# Mutating a minibinder against a DUF3515 domain-containing protein

The target was a DUF3515 domain-containing protein.

Target sequence: MHHRPRLIALAGLLAGAGTLSACSSSVDVSVADKASSPWCAKAAAQWPTTVSGEKSREVSVKSPTVHAWGDPAIIARCGVTSPGATSRQCFGVSGVDWVGTTLSDGMSFVTYGREPAIEVLVPKDYSPEPLVLGAFTKAASAIPQGPHRCSA

Starting minibinder: SEEEELYEVMLKFVKKLLGGEATEEEYEALLEAAKKIAHNEDFEKIVGKLFRKVIKKLNVTDFRKLQAAVELYAKLQEDLEEAAEQ

Predicted structure:
């Protein structure tokens, strides 16, 4: 857990309606190192409305470069470092290359050959996890392709 | 049901796709079957559930076959999302 929920000031309590709501459903995430890149602003403007029929949900940070869908959460972050060259677990989807990494509870995908990169974390509940990647084609395509592609 | 029909059409299509024999006419038949559930607010979840069931049934473990399935899924969801907005 790299980020704490922000303390909400309740200065308006005298306005009548009890506004002390539990805001406990947000996804704990952190902003990526290169999130301030103008390319991430462009990518974030293209986040999908839904992923595999899952609707957006709240995350623990206020940055358009981090977004989440569903329960369990699919999480996208723009601003990670593009992975090094590899020929295994490299997926091309609709002209966007991704490198997948198997995790104990799902998979991680990071765009390959585009800098900064987009990371998508997919819980194993959505297996086969690569099926979600098509939803991110527009966002990923907002960041220019460099010279490196998934090899064969 | 409409879901059962969609599953059967989807299974037939994906099997042909993975064998390199699928046609545009057959894709259009799949899309038409899927459009029958487009009125359901959960249609994206339903399509996703059925597609995952097909992948499991066909035991798709080959990397290139999985990649082809992912491309099809992306296209189908995009076309259905467009149809649902009409």
């Amino acid at each position: 857990m790299h980020h704490r929920p922000r303390l909400i000031a309740l200065a308006g309590l005298l306005a009548g309606a009890g506004t002390l709501s539990a805001c406990s459903s947000s996804v704990d995430v952190s902003v990526a190192d290169k999130a301030s890149s103008p390319w991430c602003a462009k990518a974030a403007a293209q986040w999908p409305t839904t992923v595999s029929g899952e609707k957006s949900r709240e995350v623990s940070v206020k940055s358009p470069t981090v977004h989440a869908w569903g329960d369990p959460a699919i999480i996208a972050r723009c601003g990670v470092t593009s992975p090094g060259a590899t020929s295994r677990q490299c997926f091309g989807v609709s002209g966007v290359d991704w490198v997948g990494t198997t995790l104990s509870d799902g998979m991680s995908f990071v765009t390959y050959g585009r800098e900064p990169a987009i990371e998508v974390l997919v819980p194993k509940d959505y297996s086969p996890e690569p099926l979600v990647l098509g939803a991110f084609t527009k966002a990923a395509s907002a960041i220019p392709q460099g010279p490196h592609r998934c090899s064969a | 049901s409409e879901e059962e029909e969609l599953y059967e059409v989807m299974l037939k299509f994906v099997k042909k796709l993975l064998g390199g024999e699928a046609t545009e006419e057959e894709y259009e038949a799949l899309l038409e079957a899927a459009k029958k559930i487009a009125h359901n607010e959960d249609f994206e979840k339903i399509v996703g559930k059925l597609f995952r069931k097909v992948i499991k049934k066909l035991n798709v473990t080959d990397f290139r076959k999985l990649q082809a399935a992912v491309e099809l899924y992306a296209k189908l969801q995009e076309d259905l999302e467009e149809a649902a907005e009409q």

Every structure and every effect on binding described here came from computation rather than experiment.

## Helix 4 and the target's strand

The first design, F63W+E71W, was predicted to hold the target less well than the starting binder, which remained the baseline. On binder helix 4, F63 had rested against C90 and F91 in a target strand, and the bulkier tryptophan traded C90 for Q89. E71 had touched target V93 and hydrogen-bonded to the S94 backbone, whereas W71 found no lasting partner. Either mutation could have been responsible.

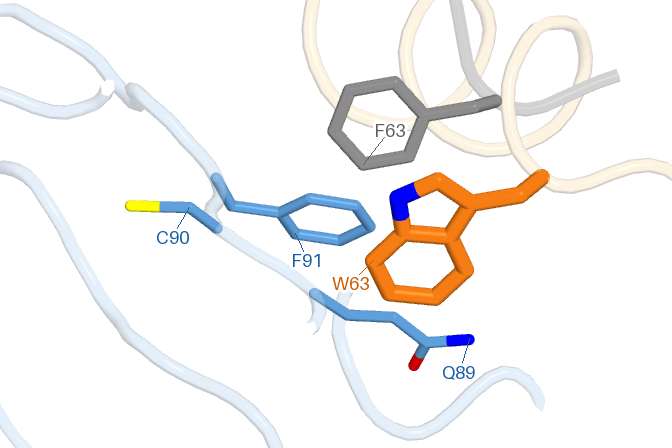
F63W beside target Q89, C90 and F91, with the old side chain in gray, the new one in orange and target residues in blue. In every panel, a dashed line is a polar contact in that particular model; a bond that most other predictions lack is treated as absent in the text.

Relative to the baseline, L66Y+Q67T gave a far poorer predicted binder. Tyrosine kept the leucine's contact with target P128 and added P130. Threonine, however, lost the glutamine's hydrogen bond to the target's G92 backbone and only grazed F91, probably because it was too short to span the gap.

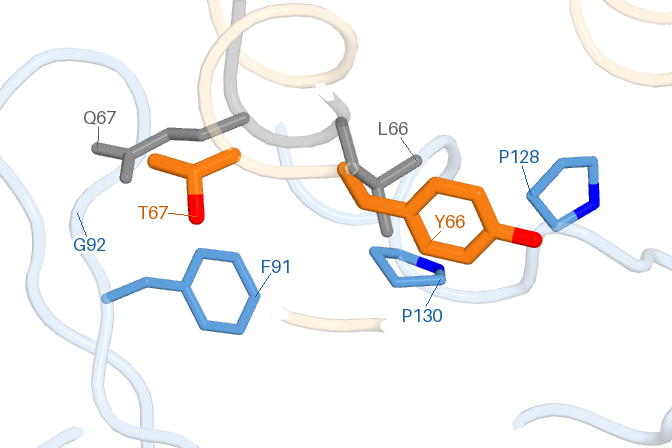
L66Y+Q67T with target F91, G92, P128 and P130.

## Helices 3 and 4 against the target's loops

In the modelled complex, K45H+E71V was predicted to bind less favorably than the baseline. On helix 3, K45 had formed a salt bridge with target E54. Histidine, shorter and mostly uncharged, kept only the contact with target G53. V71 meanwhile gave up target V93 and the hydrogen bond to S94, so both mutations removed a polar interaction.

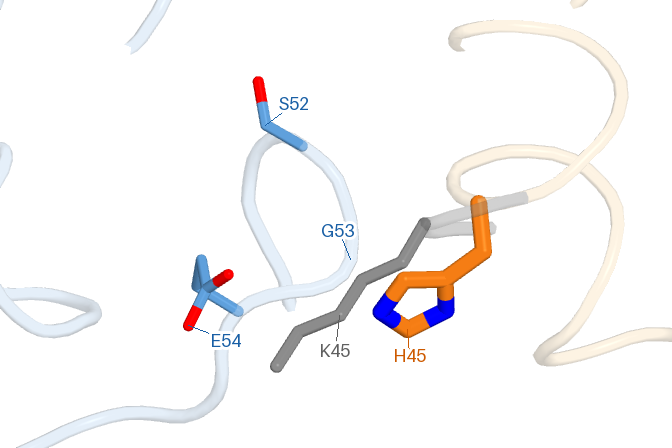
K45H beside target S52, G53 and E54.

According to the prediction, E44Q+R52L made the binder much worse at holding the target. E44 had hydrogen-bonded to target T50 and the G53 backbone. R52 had lain across target Y126, S127, P128 and L131, donating hydrogen bonds to the backbone of Y126 and S127. The mutant could not be placed reliably on the target, so the fate of those contacts was unknown.

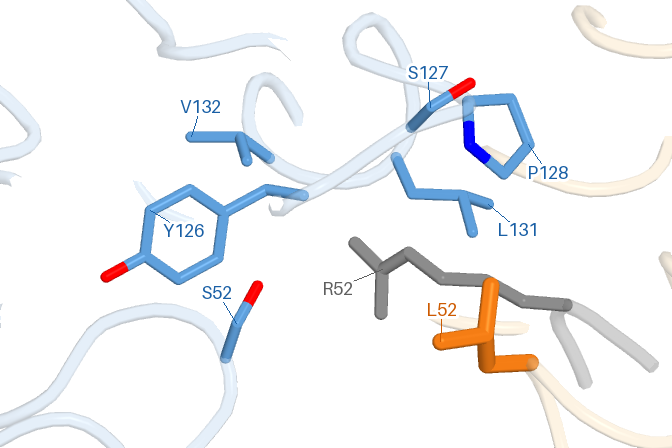
R52L with target S52, Y126, S127, P128 and L131.

Y73W+E81N was computed to be a far poorer binder than the baseline. Tryptophan lay against target L131 as tyrosine had, and position 81 made no steady contact before or after. Elsewhere, binder R52 lost its hydrogen bond to target Y126, while binder K56 picked up target S127. The larger ring may have disturbed the fit, but these small changes did not explain so large a drop.

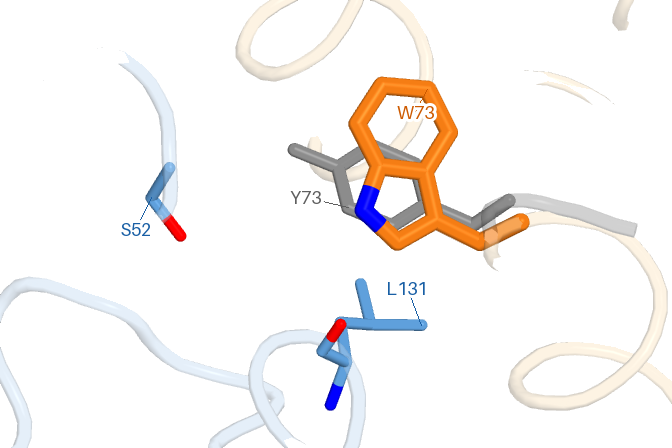
Y73W near target S52 and L131.

In simulation, R52N+Y73W was predicted to bind far less favorably than the baseline. W73 again met target L131. Asparagine, with much less reach than arginine, retained only target P128 and lost the backbone hydrogen bonds to that loop. This was a plausible cost, though it could not be separated from the effect of the tryptophan.

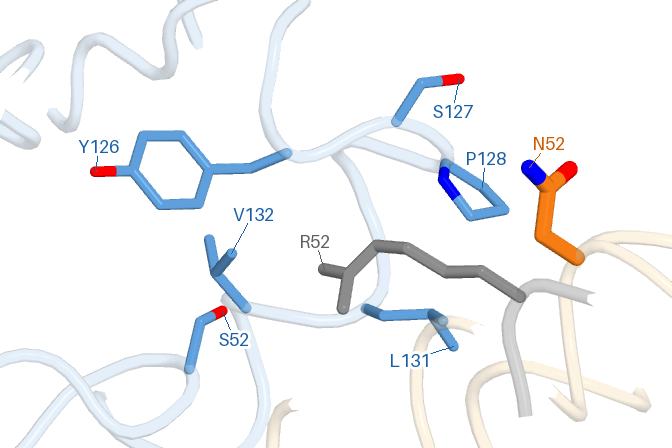
R52N facing target Y126, S127, P128 and L131.

K45R+E71K left the binder about as good at holding the target in the prediction, and was not carried forward. Arginine preserved the salt bridge to target E54 and added a hydrogen bond to the G53 backbone. K71 lost target V93 and S94, but binder E78 gained a hydrogen bond to S94. Gains and losses may have cancelled out.

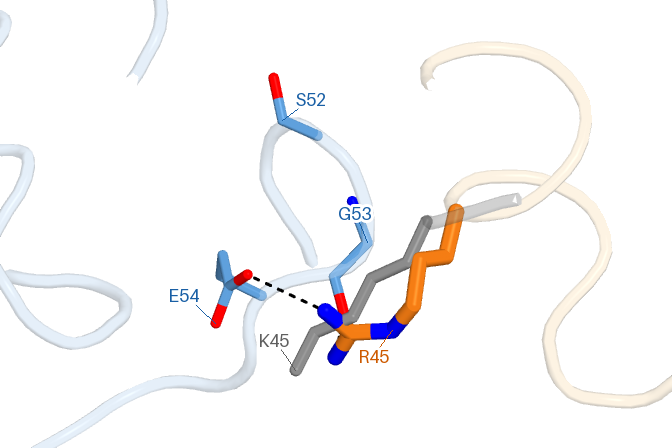
K45R alongside target S52, G53 and E54.

Compared with the baseline, R52S+V70Y was expected to be a much poorer binder. No trustworthy arrangement of the complex emerged. V70 had nestled among target V93, P130 and L131, where a tyrosine may have been too large, and serine at binder position 52 offered little of the arginine's reach.

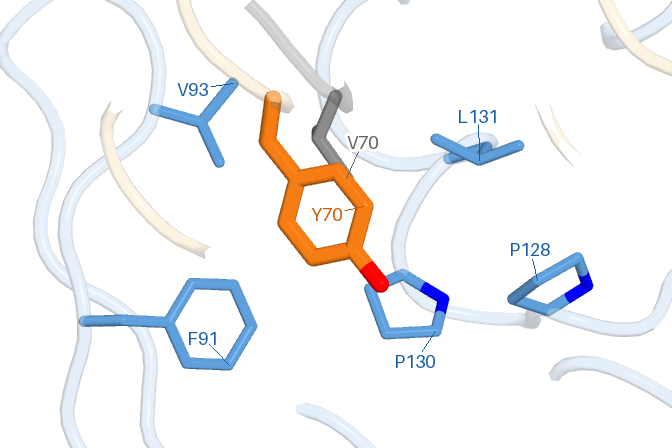
V70Y among target F91, V93, P128, P130 and L131.

The single mutant Y73T was computed to bind far less favorably than the baseline. It too could not be positioned with confidence. Since nothing else had been mutated, the result suggested that the broad aromatic face against target L131 mattered, and that a small, branched threonine could not replace it.

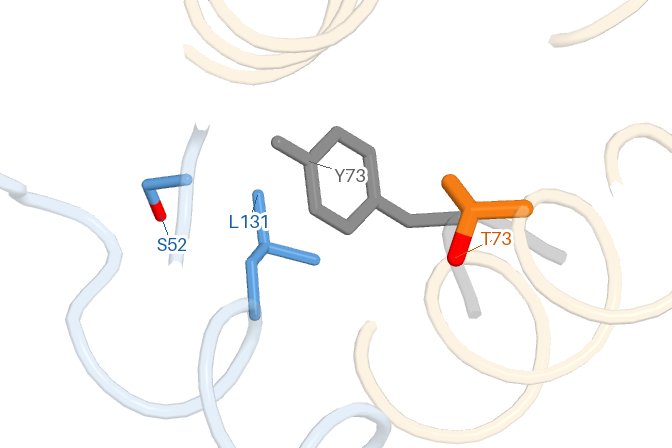
Y73T with target S52 and L131.

I55V+A74G was predicted to loosen the binder's hold greatly. Valine kept the isoleucine's contact with target P128 and added L131, while glycine lost the alanine's faint touch on target G134. Binder R52 also lost its hydrogen bond to target Y126. The contacts gave no clear explanation, although glycine tends to destabilize helices and may have done so in helix 4.

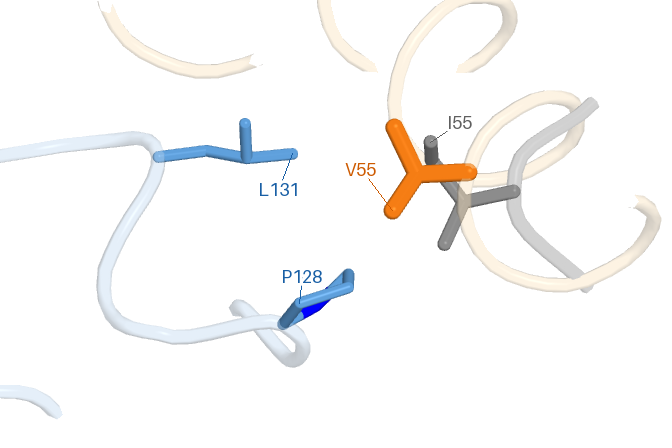
I55V next to target P128 and L131.

## The strand edge at target C90 and the loop around P128

Relative to the baseline, F63H gave a better predicted binder, and it became the new baseline. Histidine kept the packing against target C90 and F91, reached Q89 and hydrogen-bonded to the C90 backbone. A flat ring with polar nitrogens probably suited this spot because it could both pack and pair with exposed backbone, while phenylalanine could only pack. Elsewhere, binder E78 gained a hydrogen bond to target S94, and binder E44 and K45 lost their links to target T50 and E54.

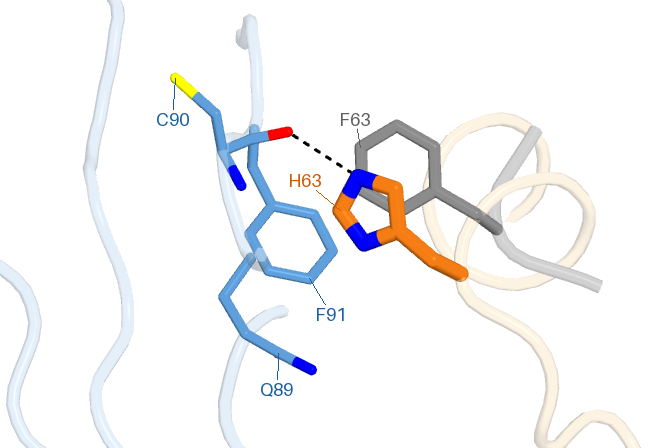
F63H against target Q89, C90 and F91.

In simulations of the complex, H63L was predicted to bind less favorably than this new baseline. Leucine only brushed target F91 and had no side-chain group to bond with the C90 backbone. Binder E44 and K45 regained their polar partners, but this apparently did not make up for losing the ring.

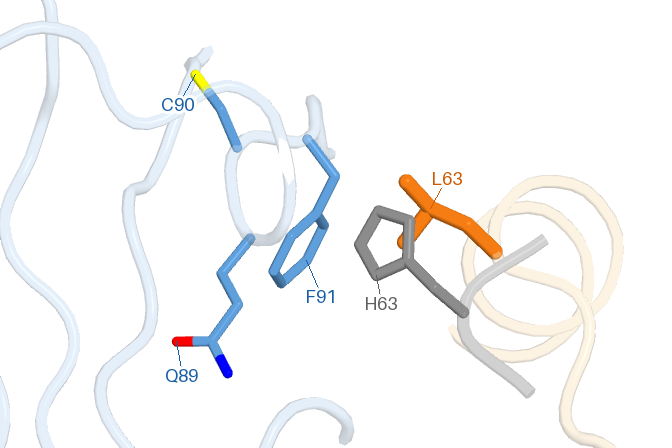
H63L beside target Q89, C90 and F91.

According to the prediction, R52S+Q67M made the binder worse at holding the target. The new serine barely reached the target's P128 region, and methionine gave up the glutamine's hydrogen bond to target G92 while packing against F91 and P130. The binder also shifted, and its H63 lost target Q89 and C90, so the cost may have been spread across the interface.

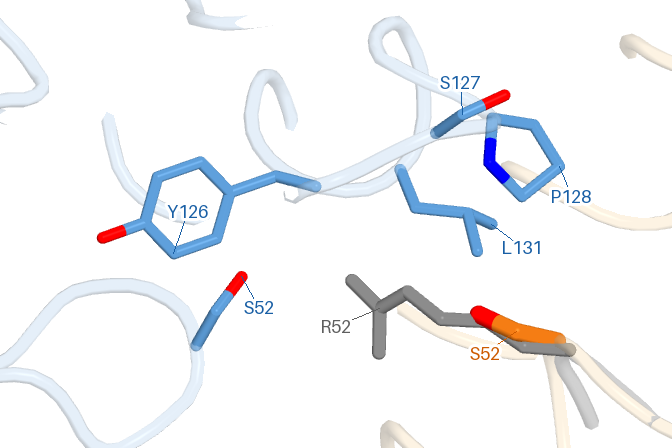
Binder mutation R52S with target S52, Y126, S127, P128 and L131.

Y73H was computed to be roughly equivalent to the baseline as a binder, so tyrosine stayed. Histidine still lay against target L131 and added a hydrogen bond to its backbone. Set beside the threonine and tryptophan designs, this suggested that position 73 suited an aromatic ring of moderate size.

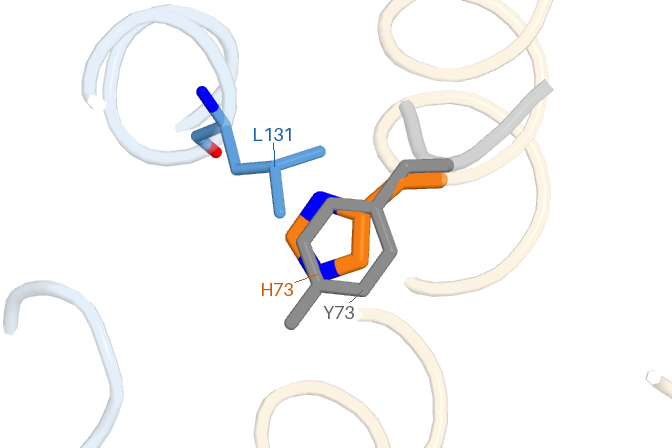
Y73H against target L131.

In the modelled complex, R52Y+H63M was expected to bind far less favorably than the baseline. In that baseline, binder R52 hydrogen-bonded to target S52 and touched P128 and L131. Tyrosine kept all of this and added target Y126 and S127, but methionine retained only target F91, and the binder moved on the target. Losing the C90 hydrogen bond, the arginine's charge or both may have outweighed the added packing.

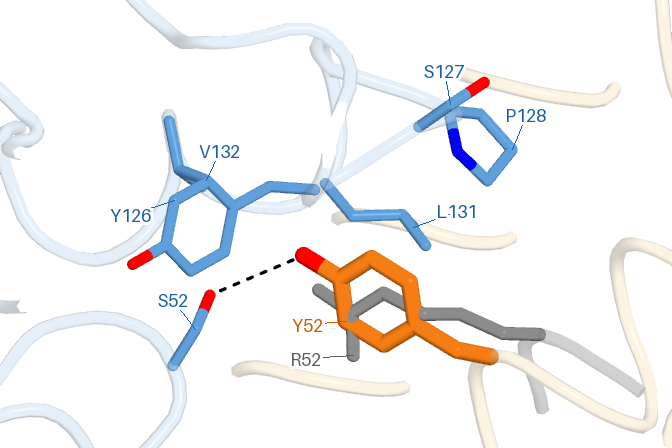
R52Y among target S52, Y126, S127, P128 and L131.

## Around target P130 and the loop at G53

L66P was predicted to make the binder much worse at holding the target. Leucine had sat against target F91 and P130, whereas proline made no stable contact, and nearby binder H63 lost target Q89 and C90. Proline lacks the backbone NH that a helix relies on, so it probably distorted helix 4 as well as removing a hydrophobic contact.

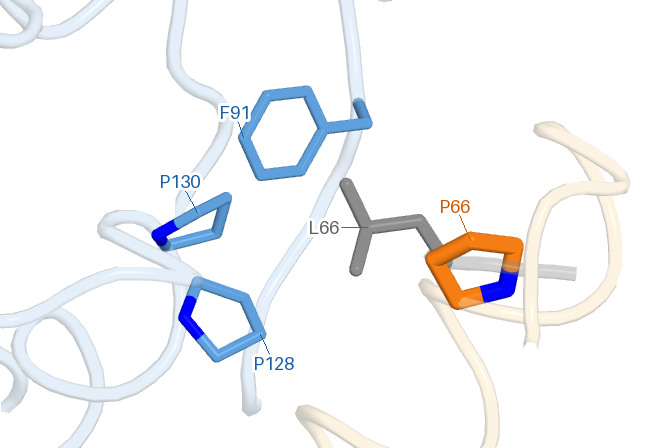
L66P with target F91, P128 and P130.

Against the baseline, E44L+E71G came out as a poorer predicted binder. E44 had packed against target S52 and G53, which leucine only skimmed, and glycine lost the light touch of E71 on target G92. Binder H63 again came away from target C90. A more flexible helix 4 could have contributed, but neither mutation was tested alone.

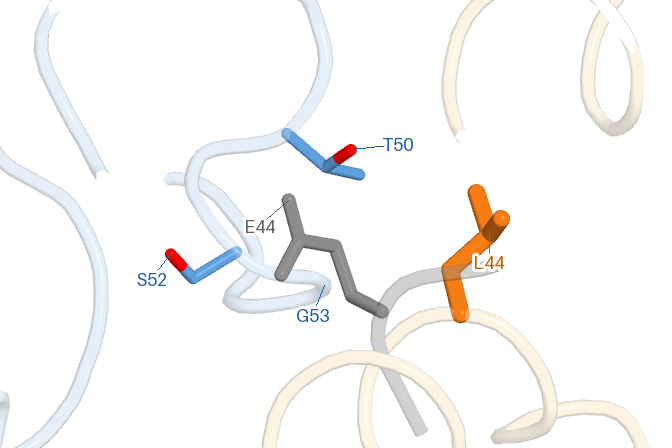
E44L near target T50, S52 and G53.

In simulation, R52M was predicted to bind far less favorably than the baseline. Methionine packed along target Y126, S127 and P128, but lost L131 and the hydrogen bond to target S52. This single mutation suggested that a long, flexible side chain was not enough, and that the arginine's charged, hydrogen-bonding tip mattered.

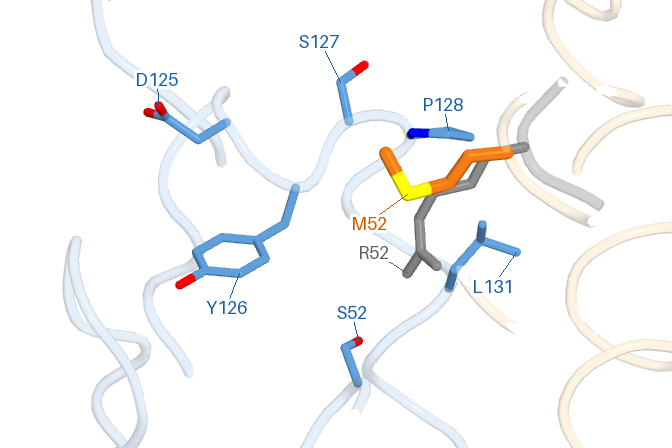
R52M alongside target S52, Y126, S127, P128 and L131.

According to the prediction, G48V+V70A made the binder better at holding the target, and it became the baseline. Glycine had offered no steady contact, while V48 reached target S52. The smaller A70 kept target P130 and exchanged V93 for L131, and binder E44 recovered its hydrogen bonds to target T50 and G53. Filling a gap on helix 3 while trimming helix 4 may have seated the binder better, though the two contributions could not be separated.

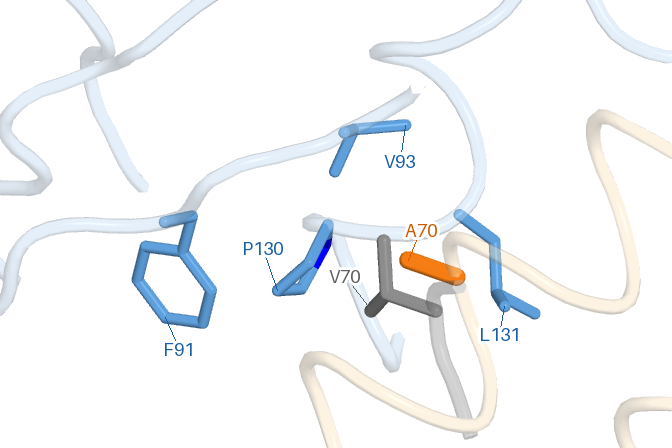
V70A among target F91, V93, P130 and L131.

## The whole interface

The best design carried G48V+F63H+V70A. It was predicted to bind far better than the starting binder, and its interface was modelled with confidence.

Final sequence: SEEEELYEVMLKFVKKLLGGEATEEEYEALLEAAKKIAHNEDFEKIVVKLFRKVIKKLNVTDHRKLQAAAELYAKLQEDLEEAAEQ

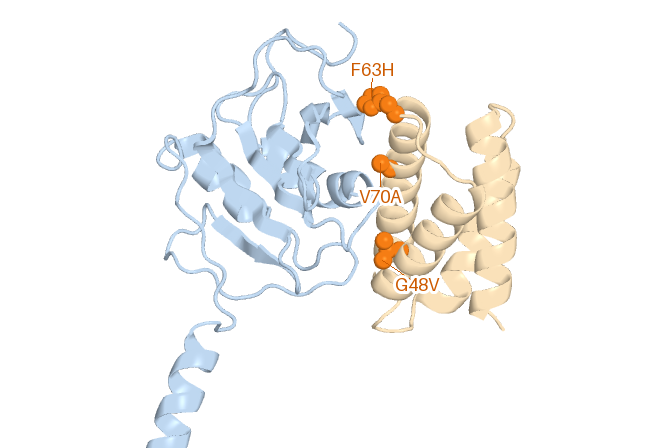
The final complex, with the target in pale blue, the binder in pale orange and the G48V+F63H+V70A side chains as orange spheres.

Along the target's strand, the predictions favored binder side chains that could hydrogen-bond to backbone. The clearest case was H63 at target C90, which outperformed both phenylalanine and leucine. Binder Q67 and E71 bonded to target G92 and S94, although they were only mutated in pairs, and lysine was tolerated at 71 alongside K45R.

Around target P128, P130 and L131, the predictions favored close nonpolar packing, supplied by binder F51, I55, L66 and a small residue at 70, with tyrosine or histidine at 73. They also favored arginine at binder position 52. Every design that replaced it fared worse, even though it only packed against target Y126 in the final model. At the target loop from T50 to E54, the preferred combination was a hydrogen-bonding glutamate at binder position 44, a positive residue at 45 and valine at 48, the last tested only together with A70.

The predictions argued against proline at binder position 66, threonine at 73 and swapping the polar groups at 52 or 63 for purely hydrophobic ones. With less certainty, because these mutations came in pairs, they also disfavored glycine in helix 4 and bulkier aromatic residues along its binding face.